Researcher: The target is a bacterial YdhG-like domain-containing protein, possibly just one domain of it: MRPKPPKTPDDYVELQQGWVRHYVEYLREHVQAAAAVTETLMWGHLVYLSDGPVLLIRAEGKRVLFAFWRGKRLQEVAPTLRPVGNYEMATIEIHEGQLPSPAVIESLVSRAVLLNKQLGNPQDVS

The starting binder is a nanobody: EVQLVESGGGLVQAGGSLRLSCVASGITLSEFAVAWYRQPPGNERDWVATIIDGSPDYADSVKGRFTVSRDNAKNTLYLQMNSLEPEDTATYYCWDMERGIWGQGTLVTVSS

Computed backbone of the complex, before any changes:
Amino acid sequence: MRPKPPKTPDDYVELQQGWVRHYVEYLREHVQAAAAVTETLMWGHLVYLSDGPVLLIRAEGKRVLFAFWRGKRLQEVAPTLRPVGNYEMATIEIHEGQLPSPAVIESLVSRAVLLNKQLGNPQDVS
Amino acid sequence: EVQLVESGGGLVQAGGSLRLSCVASGITLSEFAVAWYRQPPGNERDWVATIIDGSPDYADSVKGRFTVSRDNAKNTLYLQMNSLEPEDTATYYCWDMERGIWGQGTLVTVSS
């Protein structure tokens, strides 16, 4: 029997090591403090939902991706948001020593949640 | 019409190889995050492989045997599957994370 992937957000975090684990724990704390979101593990990443996907956190060995489905609309809050994908996504690529402040995280998350409430699920673009 | 269409599945003997294709139409496949999943008979969908922000990653069960790649000019995601085992038997699905779109699936059966 092959080992199964982590099933829960806590399991995912427990697999991370060093500064990456610390940054993921820090991001999780401030994301959930900023707004009523549902935290889940999807596609091997932490995904936060409120009227559809809001953001993801992906831990890699040398960086943490903090990506928003409507991140292009949030660049005034965090100019480090780099547009990715084909639509409205943008990511903050976090390296050691580059952790965003709680105020920046809170502003990003609360505004992203509001965008989903106002515009609907960002994946529902028919 | 927006859709992802997988192909290349079939019956193969253990130790064999298959290459799966996923062609997108009506959209461009996400340049940020695309993935392969599989659903073994009677089980939940399991993650297989992802390309995210240019970096491929794999479930432990397929590392070293499977390779995910993409051809942007053909709007196509590939999964090269080598050294197939009976437990790789599943319906394989393509996934575009940005748009939340699943393909219809292609069945792979690996006989012992």
């Amino acid at each position: 029997m092959r080992p199964k992937p982590p099933k829960t957000p806590d399991d995912y975090v427990e697999l991370q090591q060093g500064w990456v684990r610390h940054y993921v724990e820090y991001l999780r704390e401030h994301v959930q403090a900023a707004a009523a979101v549902t935290e889940t593990l999807m596609w091997g990443h932490l995904v936060y939902l409120s009227d559809g996907p809001v953001l993801l956190i992906r831990a890699e060995g040398k960086r943490v991706l903090f990506a928003f489905w409507r991140g292009k609309r949030l660049q005034e809050v965090a100019p480090t948001l780099r547009p990715v994908g084909n639509y409205e996504m943008a990511t903050i690529e976090i390296h050691e020593g580059q952790l965003p402040s709680p105020a920046v995280i809170e502003s990003l998350v609360s505004r992203a949640v509001l965008l989903n409430k106002q515009l609907g699920n960002p994946q529902d673009v028919s | 019409e927006v859709q992802l269409v997988e192909s290349g599945g079939g019956l193969v003997q253990a130790g064999g190889s298959l290459r799966l294709s996923c062609v997108a139409s009506g959209i461009t496949l996400s340049e940020f995050a695309v993935a392969w999943y599989r659903q073994p008979p009677g089980n939940e969908r399991d993650w297989v492989a992802t390309i995210i922000d240019g970096s491929p990653d794999y479930a432990d069960s397929v590392k070293g045997r499977f390779t995910v790649s993409r051809d942007n000019a053909k709007n196509t995601l590939y999964l090269q599957m080598n050294s197939l085992e009976p437990e790789d038997t599943a319906t394989y699905y393509c996934w575009d994370m940005e748009r939340g779109i699943w393909g219809q699936g292609t069945l792979v059966t690996v006989s012992s």

How does it sit, with each chain numbered sequentially?

Modeller: All complexes here are computer models, and the binding outcomes are predictions drawn from them. In CDR1, Thr28 and Glu31 rest on target Asn86 and Gly85, while Phe32 lies against target Leu65, Ala67, Val84 and Met89. In CDR2, Ile52 meets target His45 and Arg58, Asp53 forms salt bridges with target Arg63 and Arg82, and Asp57 forms one with target Arg58. In CDR3, Trp95 and Met97 cover target Trp43, Glu98 hydrogen-bonds to the backbone of target Asn86 and Tyr87, and Arg99 leans on target Tyr87 and Val125.

Researcher: How does D53G+R99K alter the interaction?

Modeller: The predicted interaction is diminished. Gly53 cannot form the salt bridges to target Arg63 and Arg82, a plausible cost. Lys99 keeps target Tyr87 but trades Val125 for a hydrogen bond to the Pro122 backbone.

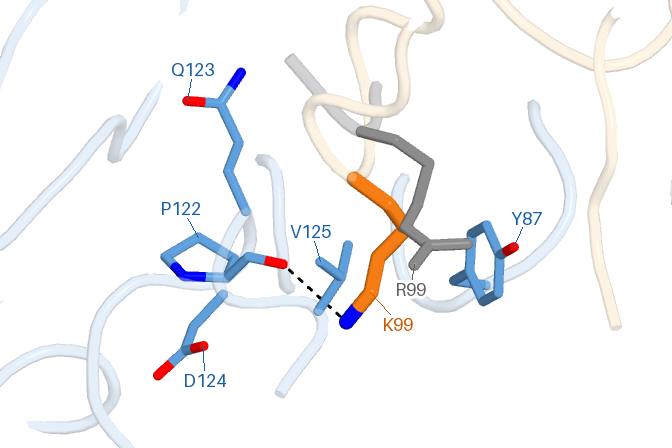
R99K near target Tyr87 and Pro122, with the old side chain gray, the new one orange and target residues blue. Only one of the repeated predictions is pictured each time, with dashes for its possible hydrogen bonds; the text goes by what most predictions agree on, which may be fewer bonds.

Researcher: Does E98T+R99Y improve affinity?

Modeller: No, predicted affinity drops sharply. Thr98 touches only target Tyr87, losing glutamate's hydrogen bonds to that loop, and Tyr99 retains only target Val125. Threonine may be too short, though either mutation could be responsible.

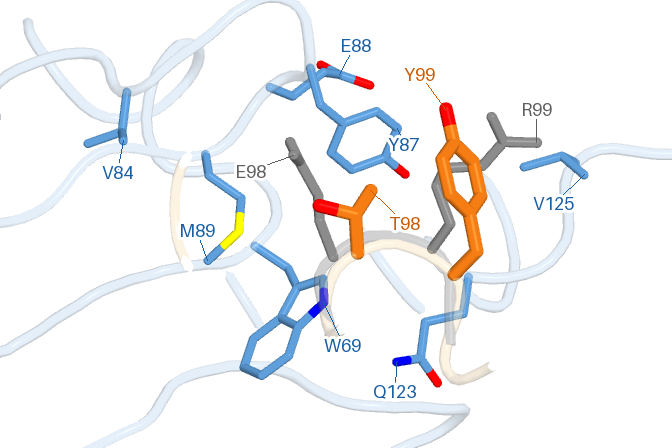
E98T+R99Y with target Trp69, Tyr87, Met89 and Val125.

Researcher: Is D53N+R99E an upgrade over the parent sequence?

Modeller: No, it is a large predicted downgrade. Neutral Asn53 hydrogen-bonds to target Glu93 and touches Leu65, but both salt bridges disappear. Glu99 still reaches target Tyr87 and Val125, so the lost charge at binder position 53 is one suspect.

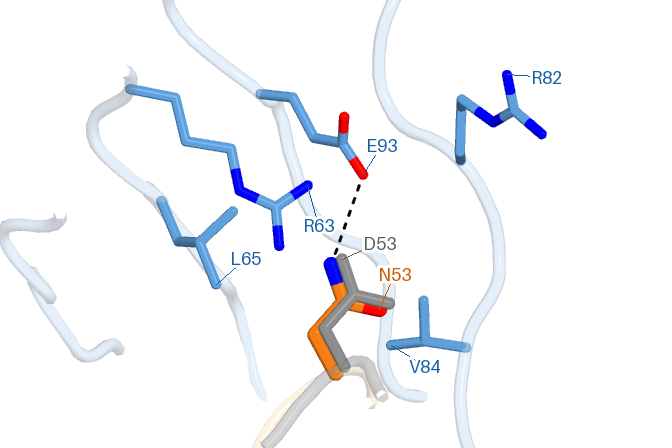
D53N among target Arg63, Leu65, Arg82 and Glu93.

Researcher: Is the binder worse after I52K+E98Q?

Modeller: Yes, it is expected to bind far worse, and has no reliable placement from which to read contacts. Lysine brings positive charge where Ile52 meets target Arg58, and glutamine removes Glu98's charge. Either could matter.

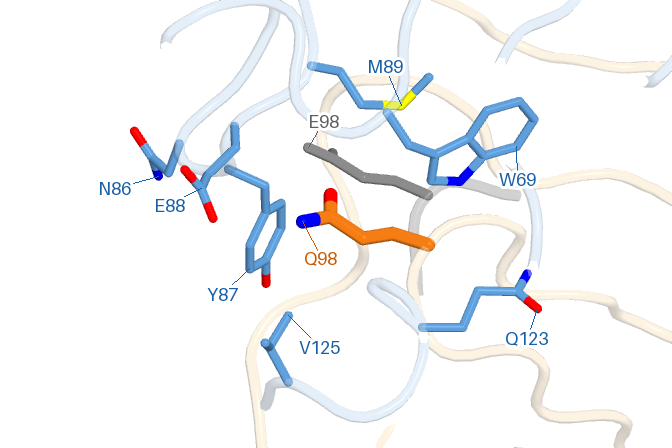
E98Q beside target Trp69, Asn86, Tyr87 and Met89.

Researcher: Would swapping to T28S+R99L improve our hit?

Modeller: No, the predicted change is lateral. Ser28 replaces packing against target Asn86 with a backbone hydrogen bond. Leu99 covers target Tyr87 and Val125 as arginine does, suggesting that this contact needs no positive charge.

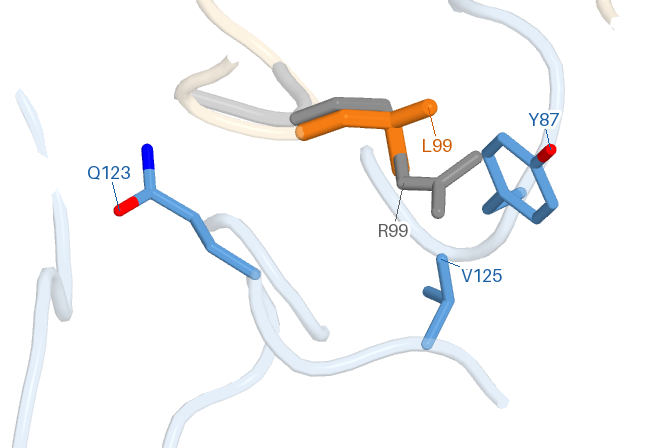
R99L with target Tyr87, Gln123 and Val125.

Researcher: What does L29F+W95L do to the interaction?

Modeller: It leaves the predicted interaction essentially unaltered. In CDR1, Phe29 makes a backbone hydrogen bond to target Asn86, which Leu29 only grazes. Leu95 still meets target Trp43, so a large aromatic ring seems unnecessary there.

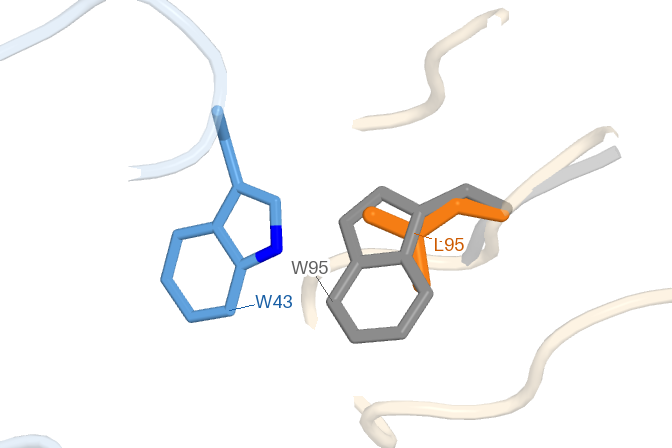
W95L next to target Trp43.

Researcher: Does affinity rise with E31W+T50S?

Modeller: No, computed affinity falls. Trp31 keeps target Gly85 and adds packing and a hydrogen bond with Asn86. In CDR2, Ser50, like threonine, scarcely reaches target Trp43. These contacts do not explain the decline.

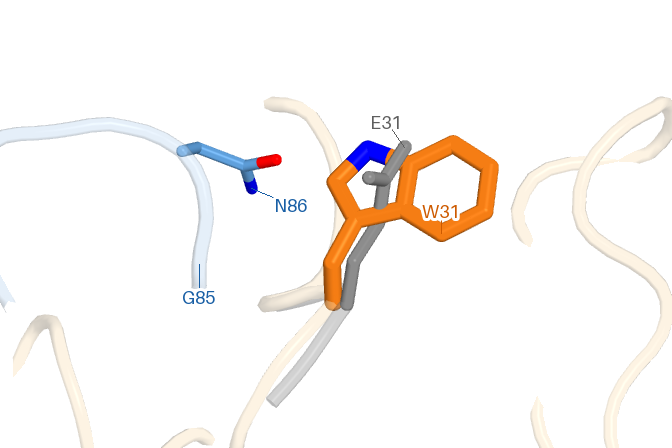
E31W beside target Gly85 and Asn86.

Researcher: Is I52Y+G100Y an upgrade?

Modeller: No, the models make it a major downgrade. Tyr52 keeps isoleucine's contacts with target His45 and Arg58, and Tyr100 in CDR3 settles against target Gln123, which glycine only brushes. Added bulk or lost loop flexibility might hurt, but the contacts give no clear cause.

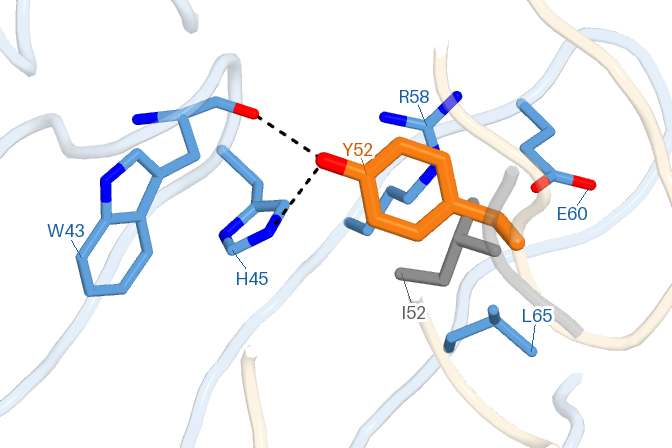
I52Y near target Trp43, His45, Arg58 and Leu65.

Researcher: Does D53G+R99Y make a worse binder?

Modeller: Yes, predicted binding is much worse, with no dependable bound arrangement. Gly53 again removes the acid facing the target's arginines. This candidate differs from D53G+R99K only at binder position 99, so tyrosine appears less suitable than lysine in that background.

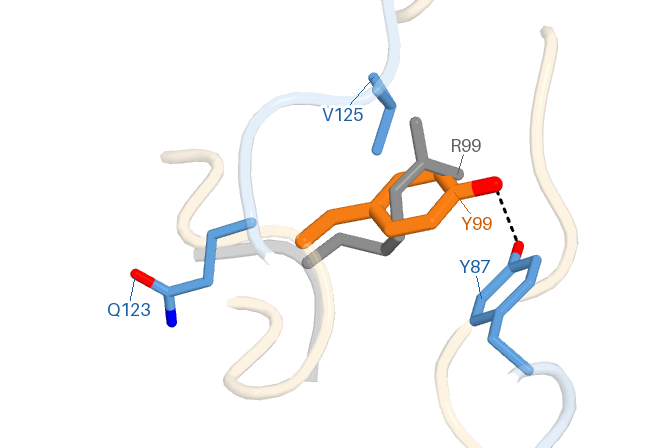
R99Y near target Tyr87, Gln123 and Val125.

Researcher: Would D53Y+E98S improve our hit?

Modeller: No, it is a severe predicted setback, and the binder's position is uncertain. It gives up both the acid that pairs with target Arg63 and Arg82 and the one that grips the Tyr87 loop. Their effects cannot be separated.

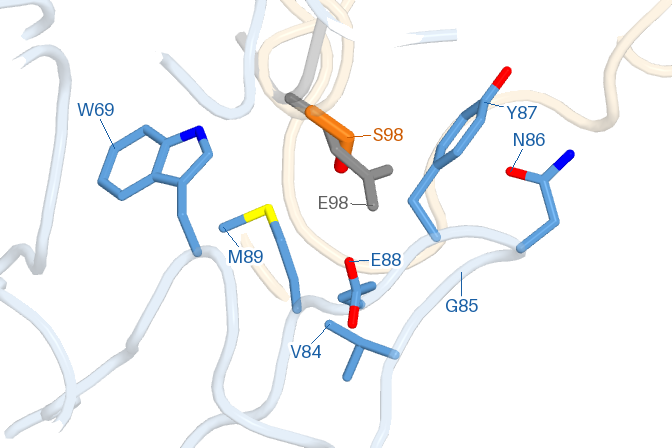
E98S with target Trp69 and the loop from Val84 to Met89.

Researcher: How does D53S+D57Q change the interaction?

Modeller: The modelled interaction is greatly diminished, again without a trustworthy placement. Both CDR2 aspartates become neutral, which plausibly leaves target Arg58, Arg63 and Arg82 without their charged partners.

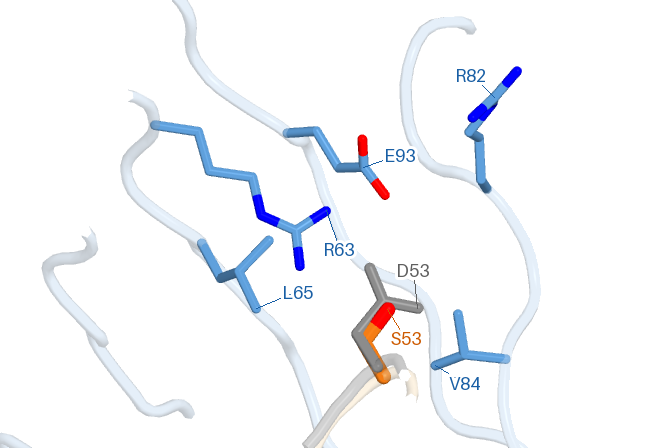
D53S near target Arg63, Arg82 and Glu93.

Researcher: Does E98F+G100T improve affinity?

Modeller: No, predicted affinity falls steeply. Phe98 lies against target Trp69, Tyr87, Met89 and Pro122, and Thr100 hydrogen-bonds to target Gln123. However, Glu98's bonds to the loop backbone vanish, and hydrophobic packing may be a poor substitute.

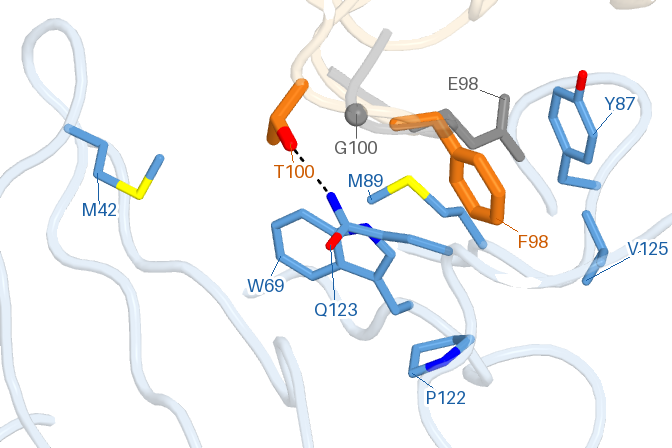
E98F+G100T among target Trp69, Tyr87, Met89, Pro122 and Gln123.

Researcher: Is E31D+E98V an upgrade?

Modeller: No, it is a large computed downgrade. Asp31 preserves the contact with target Gly85. Val98 keeps target Trp69, Tyr87 and Met89, but its side chain cannot hydrogen-bond to the loop. Every replacement of Glu98 so far fares much worse, which implicates its carboxylate, although each has a companion mutation.

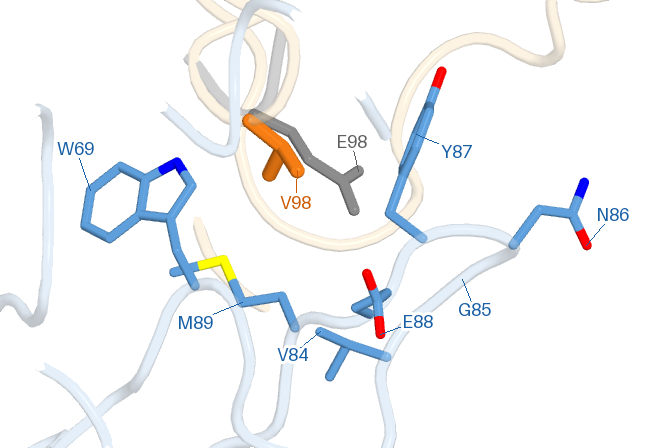
E98V with target Trp69, Asn86, Tyr87 and Met89.

Researcher: Is the binder worse after I27V+F32L?

Modeller: No, it is predicted to bind better, and becomes the parent sequence. In CDR1, Val27 rests on target Asn86, whereas Ile27 only skims Tyr87. Leu32 leaves phenylalanine's hydrophobic patch and just brushes target Gly85 and Asn86. Meanwhile, binder Asp53, Ser55 and Asp57 gain contacts with target Val84, Arg58 and Gly44, respectively, though Ile52 loses Arg58. Smaller side chains may let the binder reseat, but neither mutation can be credited alone.

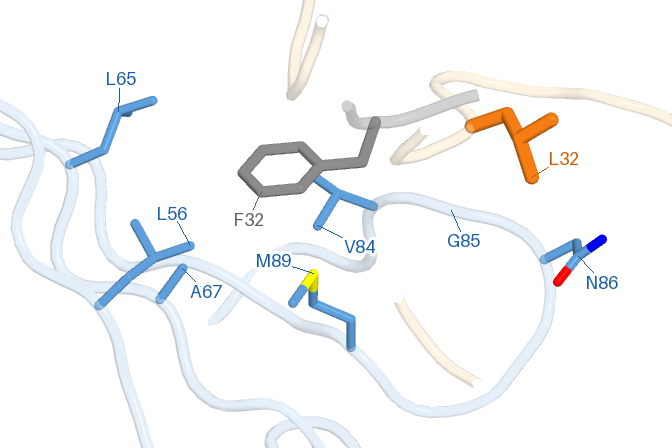
F32L near target Leu65, Val84, Gly85, Asn86 and Met89.

Researcher: Would swapping this parent sequence for T50M+D57S improve our hit?

Modeller: No, the models call it a lateral change. Met50 lies against target Trp43, as Thr50 now does. Ser57 gives up target Gly44, His45 and the Arg58 salt bridge for a hydrogen bond to the Trp43 backbone. That salt bridge therefore looks replaceable.

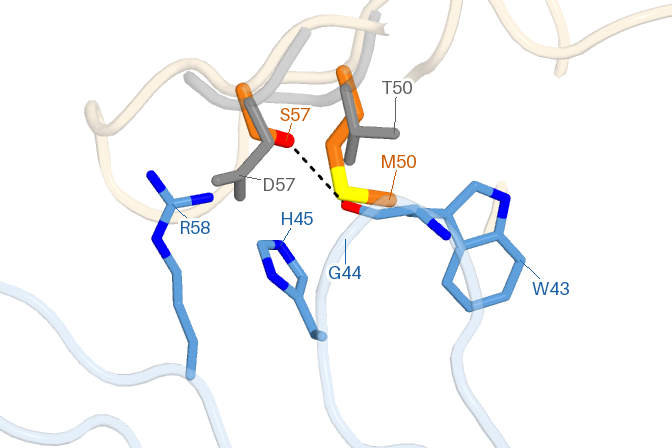
T50M+D57S with target Trp43, Gly44, His45 and Arg58.

Researcher: How does D57E+W95A alter the interaction?

Modeller: The predicted interaction is enhanced, so this becomes the parent sequence. Glu57 trades aspartate's contacts, salt bridge included, for packing against target Arg58 and Glu60, despite the latter's like charge. Ala95 loses target Gln123 but keeps Trp43, against which binder Ala35 and framework Tyr37 now pack. Removing the bulky ring may let target Trp43 nestle closer, though the mutations' shares are unknown.

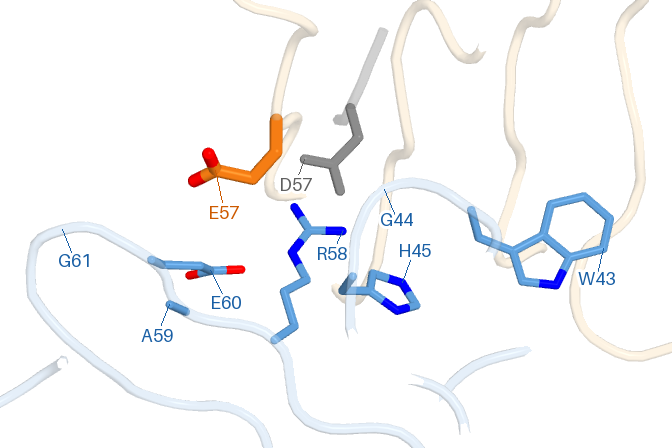
D57E near target His45, Arg58 and Glu60.

Researcher: Does V27N+I51E improve affinity?

Modeller: No, predicted affinity is steady. Asn27 meets target Asn86 as valine does, and Glu51 in CDR2, like isoleucine, hardly reaches target Arg58. Both positions seem to tolerate polar side chains.

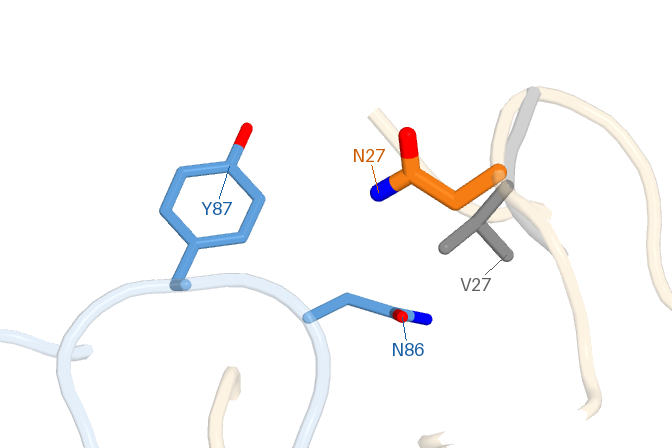
V27N beside target Asn86 and Tyr87.

Researcher: Is I51E+I52V an upgrade over the parent sequence?

Modeller: No, it is a large predicted downgrade. Neither new residue holds a consistent target contact, whereas the parent's Ile52 fits among target His45, Leu56, Arg58 and Leu65. Since I51E is tolerated alongside V27N, the shorter Val52 is the likelier cause.

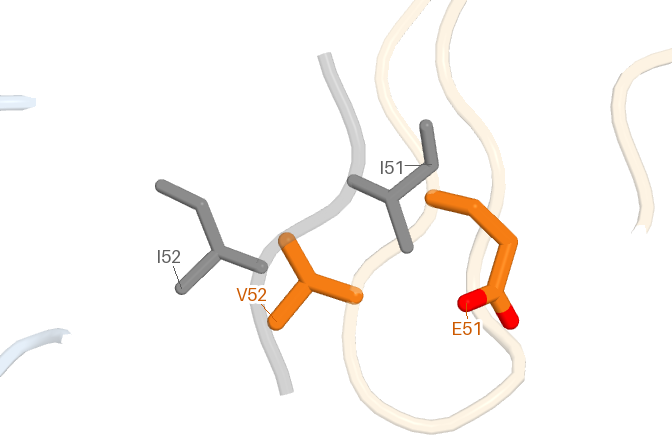
I51E+I52V, with the old binder laid onto the new pose and no target residue close enough to draw.

Researcher: Is the binder worse after I51V+D53E?

Modeller: No, it is expected to bind about the same. Val51 remains at the fringe of target Arg58. Glu53 loses the salt bridge to target Arg63 but keeps the one to Arg82, along with the Val84 contact. Retaining the negative charge may be enough.

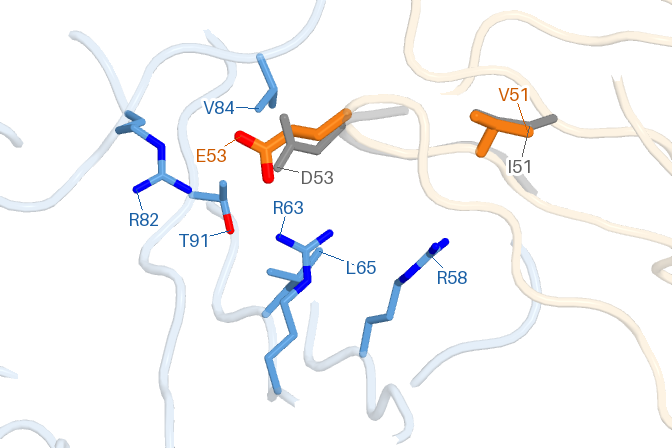
I51V+D53E with target Arg58, Arg63, Arg82 and Val84.

Researcher: Which design is best overall?

Modeller: The one carrying I27V+F32L+D57E+W95A, which is predicted to bind far better than the start and has a confidently modelled interface: EVQLVESGGGLVQAGGSLRLSCVASGVTLSELAVAWYRQPPGNERDWVATIIDGSPEYADSVKGRFTVSRDNAKNTLYLQMNSLEPEDTATYYCADMERGIWGQGTLVTVSS

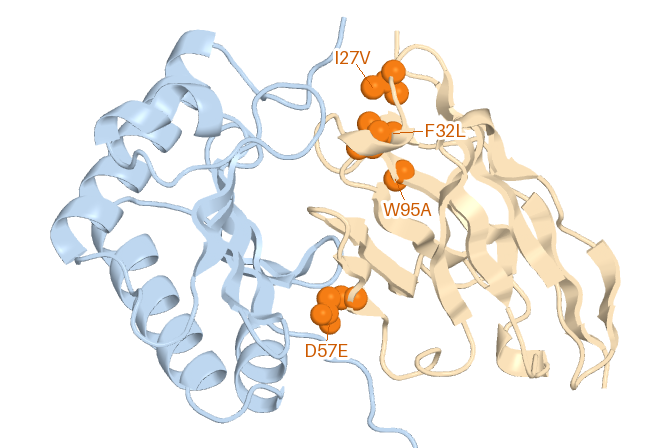
The final complex, with the target pale blue, the binder pale orange and side chains that differ from the start as orange spheres.

Researcher: What does this target want from a binder?

Modeller: The predictions favor glutamate at binder position 98, hydrogen-bonding to the target backbone from Asn86 to Met89, and an acid at position 53 facing target Arg82. They favor isoleucine at 52, fitted among target His45, Leu56, Arg58 and Leu65. Target Trp43 is surrounded by binder Ala35, Tyr37, Trp47, Ala95, Met97 and Trp102, so the framework shares this interface with the loops.

Smaller side chains at binder positions 32 and 95 are favored in combination with Val27 and Glu57. Position 99 accepts arginine or leucine against target Tyr87 and Val125. The models argue against neutralizing Asp53, replacing Glu98, changing Ile52's size or charge, or placing tyrosine at 99, and against assuming that extra contacts bring tighter binding. Because every candidate changes a pair of residues, these preferences remain inferences.